# Building a nanobody interface against a Deinococcus CAP-domain loop surface

The difficulty with this site is that it mixes chemistries at close quarters. The target is a CAP domain-containing protein from Deinococcus, and the surface in question is mostly loop: aromatic rings and a proline, two acidic side chains, and a good deal of exposed backbone. A binder has to cover the greasy parts, satisfy the polar ones and still fit closely. The binder here is a nanobody (VHH). Nobody has made or tested any of these designs; the structures and the binding effects are all computed predictions.

Target sequence: MPFETEVLRLTNQARARGWNCETQQWGGPALPPLQRDSRLEVAALAQSAGMALYGFFDHRSAVDGSTPSERVEATGLRARASGENIAAGQETPEEVVQGWLHSPGHCHNIMGDYTRVGVSYVYRQDSPYLRYWTQVFATPAE

Starting binder sequence: DVQLQASGGGSVQAGGSLRLSCVASQNLSPGIAMGWYRQVPGSQRERVALIAGDNILYAGSVEGRFTISRDNAKNSIYLQMNNLKPEDSAVYYCRAWLRKSYWGQGTQVTVSS

Modelled complex:
């Protein structure tokens, strides 16, 4: 799991330093770190593995038609908010996190008002993009 | 099963252009990966270009010269090949992914000096 750990570290580094999604510069408000959540890791793995096995790149899964929030719900986590970032083809955690930070929609998830995160990296030689990355964010309803 | 029909190959002088087409036998959602590969005799097939949703990827040797596109209404992908070089000569295959991969029959591209 070293890639997932590094993606988490870089995500929390961006939050702690205060990345500004609109200007794409440092100097935005610092945010608390996201806490690792094993249920969100399960949801993230389902998406990364699904993309790798079924050869798709979409938030809606071609495996079962599920949306990101439905995958979170399926783990038993009751969330009042959730989000998802996906990527395919990037070779390193640095590349994937930088790509997300420079994409405003993805950046808003990283710098969002969430408390929990799960990350999954999948490599599959027979897949279109080889490497698939998913972050799933949530704030529990309690 | 999905069947793929590739066309648009041919012979052209170096510096010229060709446009390849690949038609799928059924409607594939935009997020399903499709792409182009090429093969010269005695070598493995190599990836040229991929498209899945908004995610496009090119081999370094063709970036800036080739453009992949998708027309979902026609169940088709295309490869616009500009500024062709003799080293681009190969059989070009299209590919689609649906739990497993499917290949087109190939279309020959020959680029003369």
């Amino acid at each position: 799991m070293p890639f997932e750990t590094e993606v988490l570290r870089l995500t929390n580094q961006a939050r702690a330093r205060g990345w500004n999604c609109e200007t794409q510069q440092w100097g935005g408000p610092a945010l608390p770190p996201l806490q690792r959540d094993s249920r969100l890791e399960v949801a993230a793995l389902a998406q990364s593995a699904g993309m790798a096995l079924y050869g798709f790149f979409d938030h809606r899964s071609a495996v079962d038609g599920s949306t990101p929030s439905e995958r979170v719900e399926a783990t038993g986590l009751r969330a009042r908010a959730s989000g998802e970032n996906i990527a395919a083809g990037q070779e390193t955690p640095e590349e994937v996190v930088q790509g997300w930070l420079h994409s405003p929609g993805h950046c808003h998830n990283i710098m969002g008002d969430y408390t929990r995160v799960g990350v999954s990296y999948v490599y599959r030689q027979d897949s279109p993009y080889l490497r698939y990355w998913t972050q799933v964010f949530a704030t529990p309803a309690e | 099963d999905v069947q793929l029909q590739a066309s648009g190959g041919g012979s052209v002088q170096a510096g010229g252009s060709l446009r390849l087409s690949c038609v799928a036998s059924q409607n594939l959602s935009p997020g399903i990966a499709m792409g182009w590969y090429r093969q010269v005799p005695g070598s493995q097939r190599e990836r040229v270009a991929l498209i899945a949703g908004d995610n496009i990827l090119y081999a370094g040797s063709v970036e800036g010269r080739f453009t992949i596109s998708r027309d979902n209404a026609k169940n088709s992908i295309y490869l616009q090949m500009n500024n062709l070089k003799p080293e681009d000569s190969a059989v070009y295959y299209c590919r689609a992914w649906l739990r497993k991969s499917y290949w087109g029959q190939g279309t020959q591209v020959t680029v003369s000096s």

Residue numbers simply count along each chain, so they are not a standard antibody numbering scheme.

## CDR2 and CDR1 over the Phe57 and Tyr129 loops

In the starting model, the binder's Gly31 and Ala33 (CDR1) pair backbone to backbone with the target's Phe57 and Gly55. In CDR2, Leu50, Ala52, Asn55 and Leu57 gather around the target's Tyr129. In CDR3, Trp97 covers Pro128 and its neighbors, and Arg99 lies against Tyr54.

Re: alanine 52 to serine plus isoleucine 56 to threonine on this binder, the prediction is that it binds the target far more loosely. Both residues are in CDR2. Ala52 had packed against the target's Tyr129 and hydrogen-bonded to it through its own backbone, while Ile56 had only grazed that tyrosine. The variant gave no reliable model of the complex, so its new contacts can't be read. Both edits add a hydroxyl next to an aromatic ring, which may be unwelcome, but the pair can't be separated. The starting design stayed the best design so far.

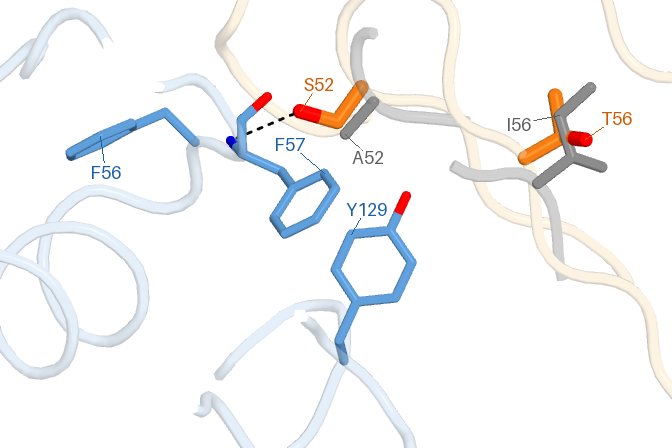
Close-up of alanine 52 to serine and isoleucine 56 to threonine near the target's Phe56, Phe57 and Tyr129, with the old side chains gray, the new ones orange and the target's residues blue. Here and below, any dashes link polar atoms that lie close in one sampled model; the discussion ignores those that don't recur across predictions.

It is the alanine 33 to tyrosine variant whose computed binding to the target is assessed next, and that binding is far weaker than that of the best design so far. Ala33, in CDR1, had paired with the target's Gly55 through its backbone and rested its small side chain on Pro128. With tyrosine there, no trustworthy placement of the binder came out. The likely reason is size: a large ring was put where a methyl group had been in contact with the target. The edit was dropped.

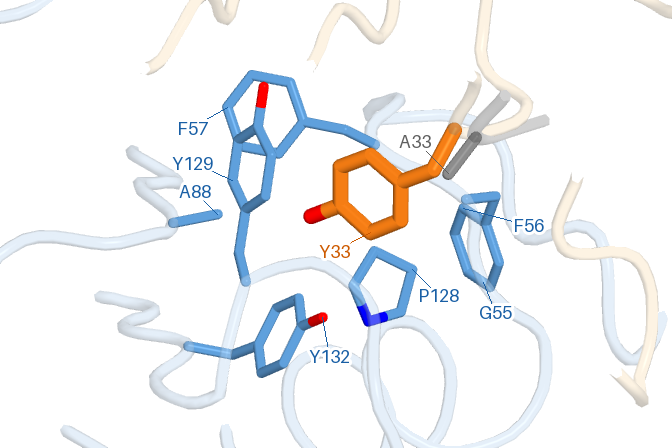
Close-up of alanine 33 to tyrosine, with the target's Gly55, Phe57, Pro128 and Tyr129 among the residues drawn.

Flagging glycine 53 to asparagine: probably much tighter than the best design so far, according to the model. Gly53 is in CDR2 and had made only slight contact with the target's Phe57. Asn53 hydrogen-bonds through its side chain to the backbone of Phe57 and also to Asp58. Glycine has no side chain to offer, so the gain plausibly comes from putting a neutral polar group beside polar partners. This edit was kept, and Asn53 was part of the best design from here on.

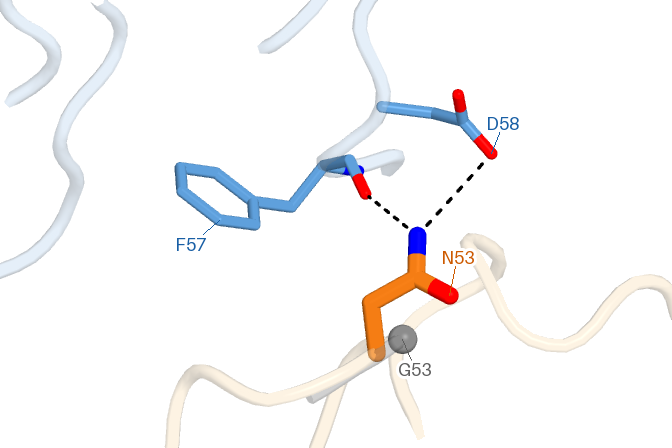
Close-up of glycine 53 to asparagine beside the target's Phe57 and Asp58.

## CDR3 at Pro128, with CDR2 and CDR1 alongside

With leucine 57 to threonine and tryptophan 97 to phenylalanine installed, the binder is expected to prove superior to the best design so far, by a plain margin. Thr57, in CDR2, still packs on the target's Tyr129 as Leu57 did. In CDR3, Trp97 had been packing on Pro128, and Phe97 covers both Ser127 and Pro128. The smaller aromatic ring may simply fit better there, though the two edits arrived together and the credit can't be divided. Both were carried forward.

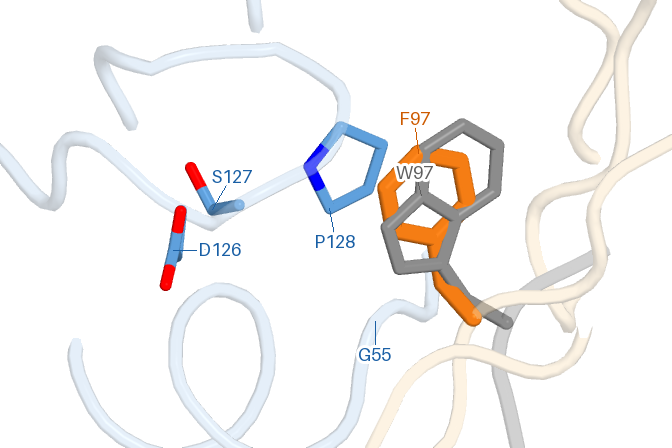
Close-up of tryptophan 97 to phenylalanine, with the target's Gly55, Asp126, Ser127 and Pro128.

The alanine 52 to tyrosine variant's engagement with the target likely fades, and the predicted drop is large. Ala52 had kept its packing and backbone hydrogen bond at the target's Tyr129. In the new model the binder sits differently on the target, and Tyr52 packs instead on Val42, Ala46, Ala74 and Thr75. The bulky side chain probably can't be accommodated in the original arrangement. Ala52 was retained.

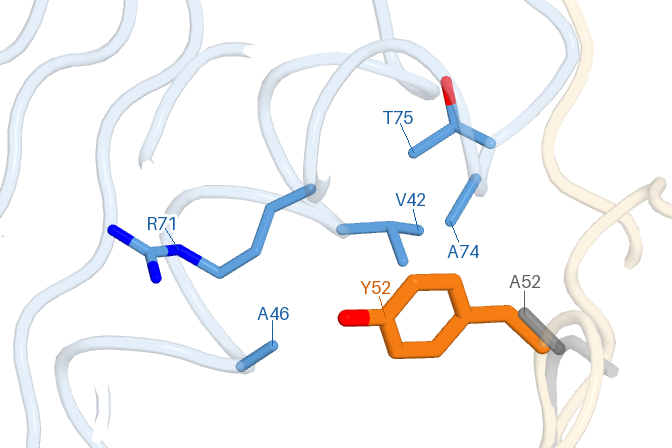
Close-up of alanine 52 to tyrosine, the old binder laid onto the new pose, with the target's Val42, Ala46, Arg71, Ala74 and Thr75.

Re: glycine 31 to serine on this binder, it is predicted to bind the target about as well as the best design so far. In CDR1, residue 31 keeps its backbone-to-backbone hydrogen bond with the target's Phe57 either way. Ser31 adds packing on Asp58, but the binder's Asn53 loses its hydrogen bond to that same aspartate. One contact gained and one lost may roughly cancel. With no predicted advantage, the edit was not carried forward.

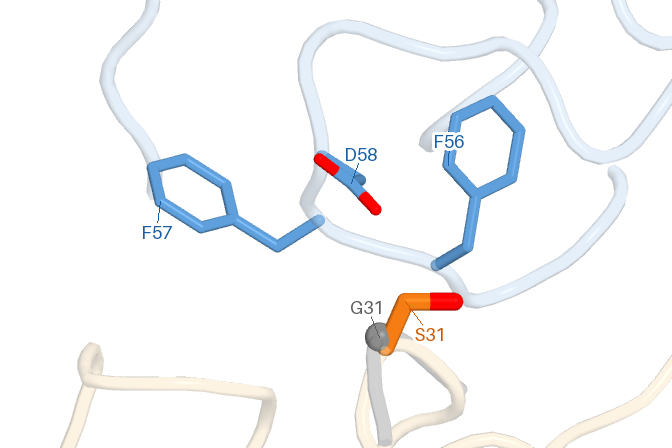
Close-up of glycine 31 to serine near the target's Phe56, Phe57 and Asp58.

It is the variant with phenylalanine 97 to tryptophan and arginine 99 to lysine whose modelled binding comes next, and that binding is weaker than that of the best design so far. Both positions are in CDR3. Trp97 trades the target's Ser127 for Gly55 while staying on Pro128. Lys99 still packs on Tyr54 but loses the hydrogen bond Arg99 had made there. Either change could be responsible, so this variant alone settles neither position. Phe97 and Arg99 stayed.

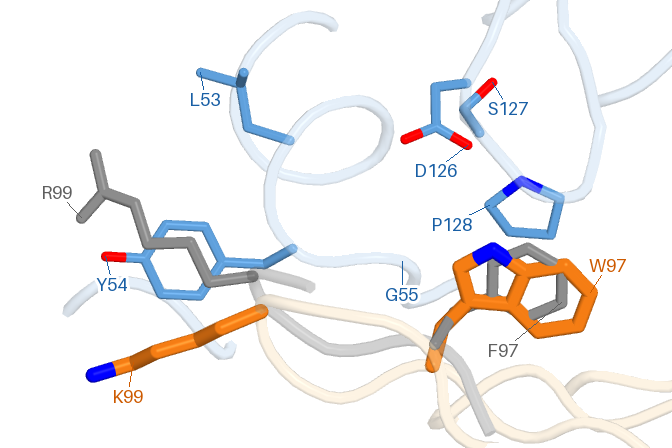
Close-up of phenylalanine 97 to tryptophan and arginine 99 to lysine, with the target's Tyr54, Gly55, Ser127 and Pro128 among the residues drawn.

Flagging phenylalanine 97 to methionine: probably looser than the best design so far, as computed. Met97 packs on the target's Gly55 and Pro128, where Phe97 had packed on Ser127 and Pro128. The binder's Arg95 even gains a hydrogen bond to the backbone of Asp126. The contact list therefore doesn't account for the loss; the missing aromatic ring is a reasonable suspect. Phe97 was kept.

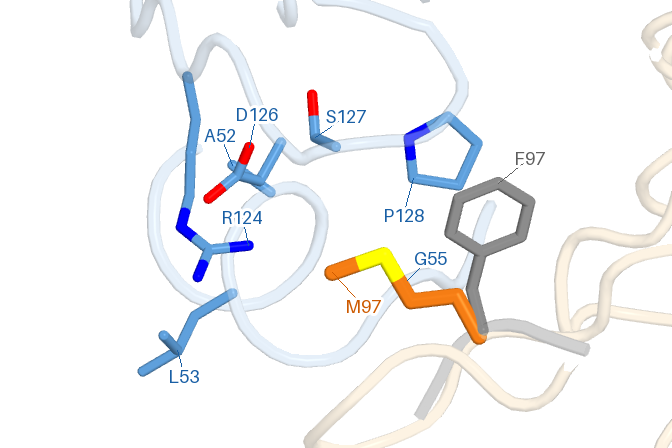
Close-up of phenylalanine 97 to methionine, with the target's Gly55, Asp126, Ser127 and Pro128 among the residues drawn.

## The Tyr54 edge: CDR1 and the far side of CDR3

With isoleucine 32 to serine and arginine 99 to lysine installed, the binder is predicted to prove a superior one, again by a plain margin. Ile32, in CDR1, had made only marginal contact with the target, and Ser32 does little more, brushing Gly55 and Phe56. Lys99 keeps its packing on Tyr54 without arginine's hydrogen bond. These contacts don't explain the improvement, and the two edits can't be told apart. They do show that lysine 99 is compatible with a better prediction, which makes tryptophan 97 the likelier culprit in the earlier pairing. Ser32 and Lys99 both joined the best design.

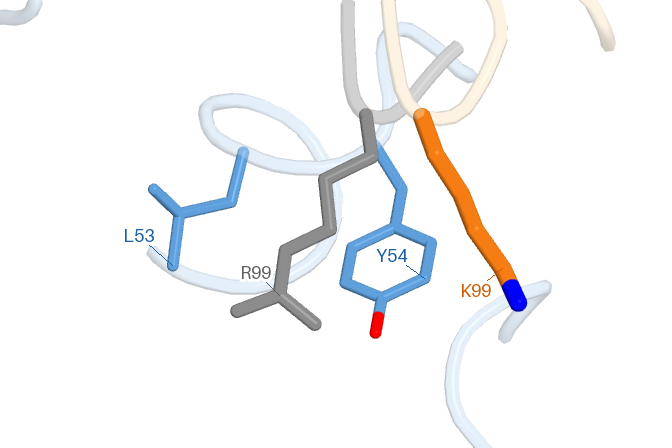
Close-up of arginine 99 to lysine against the target's Leu53 and Tyr54.

The engagement of the variant with alanine 33 to glutamate and leucine 98 to aspartate likely fades, again by a large predicted margin. Ala33 had its backbone pairing with the target's Gly55 and its packing on Pro128; Leu98, in CDR3, had lightly touched Leu53, Tyr54 and Gly55. No dependable model of the variant emerged. Two negative charges placed near mostly uncharged neighbors are a plausible cause, though their shares are unknown. Neither edit was kept.

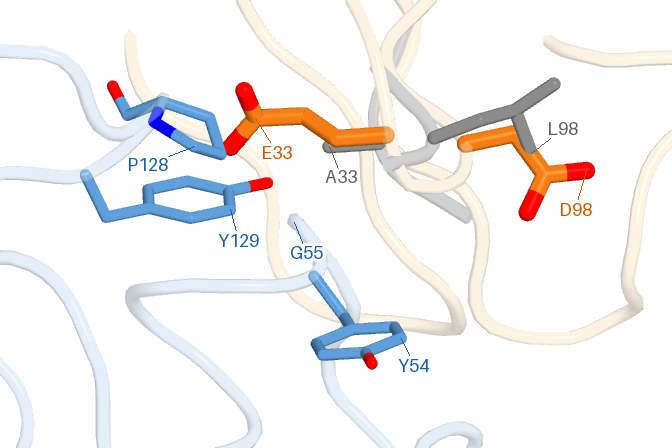
Close-up of alanine 33 to glutamate and leucine 98 to aspartate, laid onto the earlier design's pose, with the target's Tyr54, Gly55, Pro128 and Tyr129.

## The CDR2 base and its neighbors

Re: leucine 50 to isoleucine on this binder, it is predicted to bind the target more tightly than the best design so far, by a plain margin. Residue 50, in CDR2, packs on the target's Pro128 and Tyr129 with either side chain. The differences appear nearby: the binder's Arg47 now packs on Leu130, and Phe97 adds Gly55. The two side chains are equally greasy and similar in size, so the change in shape may have let the neighbors settle better. Ile50 was carried forward.

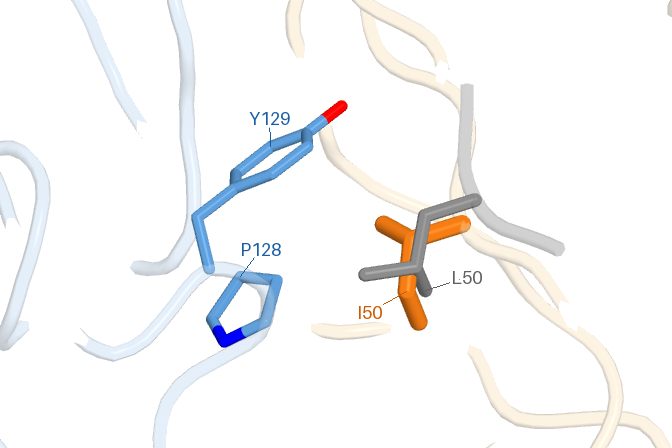
Close-up of leucine 50 to isoleucine, with the target's Pro128 and Tyr129.

It is the variant with isoleucine 50 to tyrosine and phenylalanine 97 to valine whose predicted binding is assessed now, and that binding is far weaker than that of the best design so far. Tyr50 still packs on the target's Pro128 and Tyr129, and Val97 still packs on Gly55 and Pro128, but Arg47 loses its packing on Leu130. That one loss hardly seems enough for so large a drop. Tyrosine may be too big at 50 and valine too small at 97, but the pairing hides which matters more. Both edits were dropped.

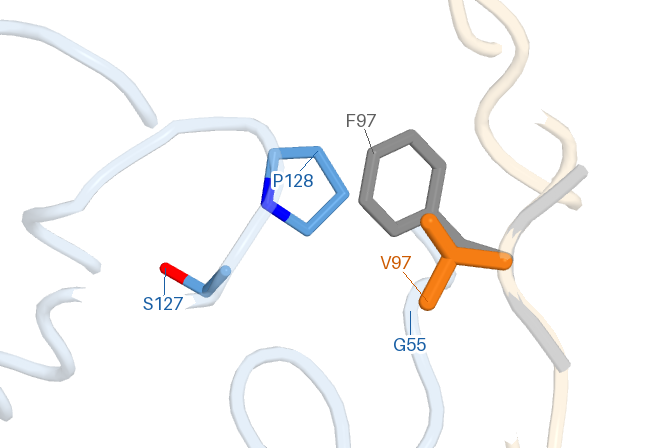
Close-up of phenylalanine 97 to valine, with the target's Gly55, Ser127 and Pro128.

## Polar contacts at Asp58 and Asp126, and CDR3 once more

Flagging asparagine 53 to aspartate with lysine 99 to tryptophan: probably far looser than the best design so far, in the model's estimate. Asp53 loses both side-chain hydrogen bonds, to the target's Phe57 backbone and to Asp58, and only grazes Phe57. Trp99 still packs on Tyr54. Setting a negative charge near the target's negative Asp58 probably hurts, but the tryptophan may contribute as well. Asn53 and Lys99 remained.

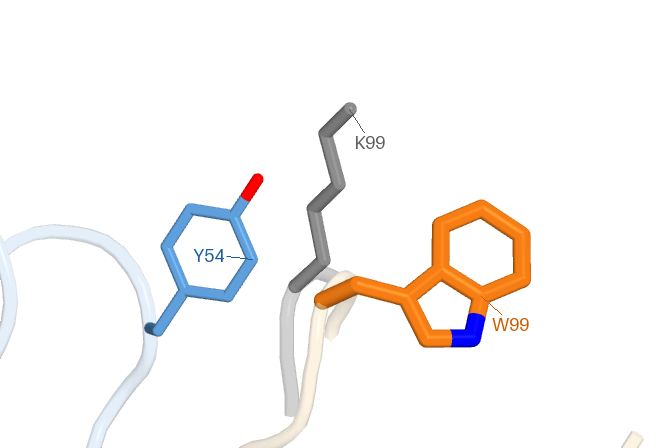
Close-up of lysine 99 to tryptophan against the target's Tyr54.

With phenylalanine 97 to isoleucine installed, the binder is predicted to prove a far inferior one. Ile97 packs on the target's Gly55 and Pro128 just as Phe97 did, and Arg95 gains a hydrogen bond to the backbone of Asp126. The contacts again fail to explain the result. Loss of the aromatic ring is the simplest guess, and it agrees with the methionine variant. Phe97 stayed.

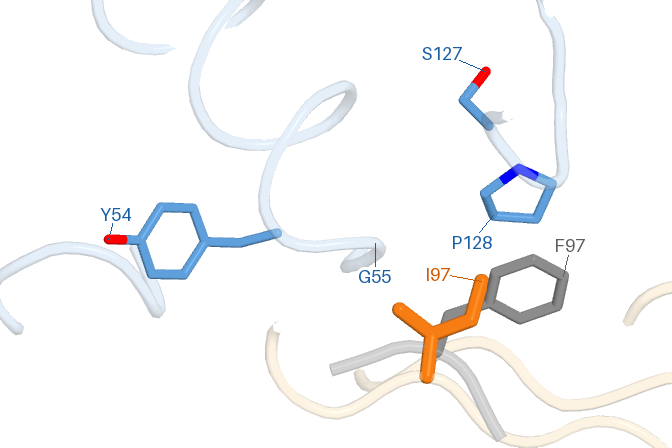
Close-up of phenylalanine 97 to isoleucine, with the target's Tyr54, Gly55, Ser127 and Pro128.

The engagement of the variant with asparagine 53 to aspartate and arginine 95 to glutamate likely fades, with a large drop predicted. Asp53 again loses its hydrogen bonds to Phe57 and Asp58. In CDR3, Arg95 had formed a salt bridge with the target's Asp126, while Glu95 finds no lasting partner, and the binder shifts on the surface. Both edits put negative charge near a target aspartate, so repulsion is a likely cause, shared in unknown proportion. Neither was adopted.

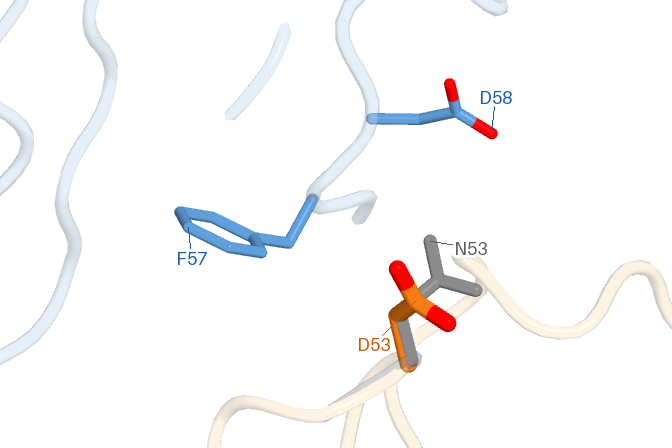
Close-up of asparagine 53 to aspartate beside the target's Phe57 and Asp58.

The overall best was therefore the design with Ser32, Ile50, Asn53, Thr57, Phe97 and Lys99, predicted to bind far more tightly than the starting binder.

Final binder sequence: DVQLQASGGGSVQAGGSLRLSCVASQNLSPGSAMGWYRQVPGSQRERVAIIANDNITYAGSVEGRFTISRDNAKNSIYLQMNNLKPEDSAVYYCRAFLKKSYWGQGTQVTVSS

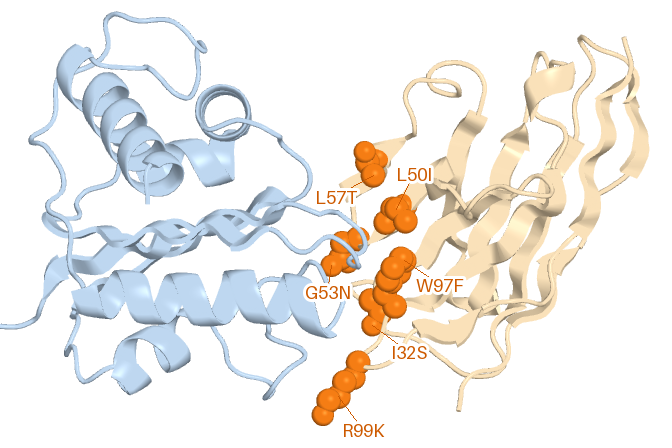
The whole final complex, target pale blue and binder pale orange, with the side chains that differ from the start shown as orange spheres.

## What this target wants from a binder

The predictions favor a close-fitting CDR1 and CDR2 with a few well-placed polar groups. Positions 33 and 52 are best left as alanine: tyrosine alone was costly at each, and the glutamate and serine tried there also did badly, though in pairs. Position 31 tolerates glycine or serine, provided the backbone bond to Phe57 survives.

Position 53 wants a neutral side chain that can hydrogen-bond to Phe57's backbone and Asp58. Asparagine clearly beat glycine, while aspartate appeared only in losing pairs. Position 50 favors isoleucine over leucine against Pro128 and Tyr129, and tyrosine looks doubtful.

Position 97 calls for phenylalanine on Pro128. Methionine and isoleucine each lost on their own, and tryptophan and valine fared poorly in combination. Arg95 is worth keeping opposite Asp126, though its reversal was tested only alongside another edit. Lysine suits position 99 against Tyr54, while threonine 57 and serine 32 are acceptable, their separate value unproven. Above all, avoid added negative charge near Asp58 and Asp126, and bulk where alanine already fits.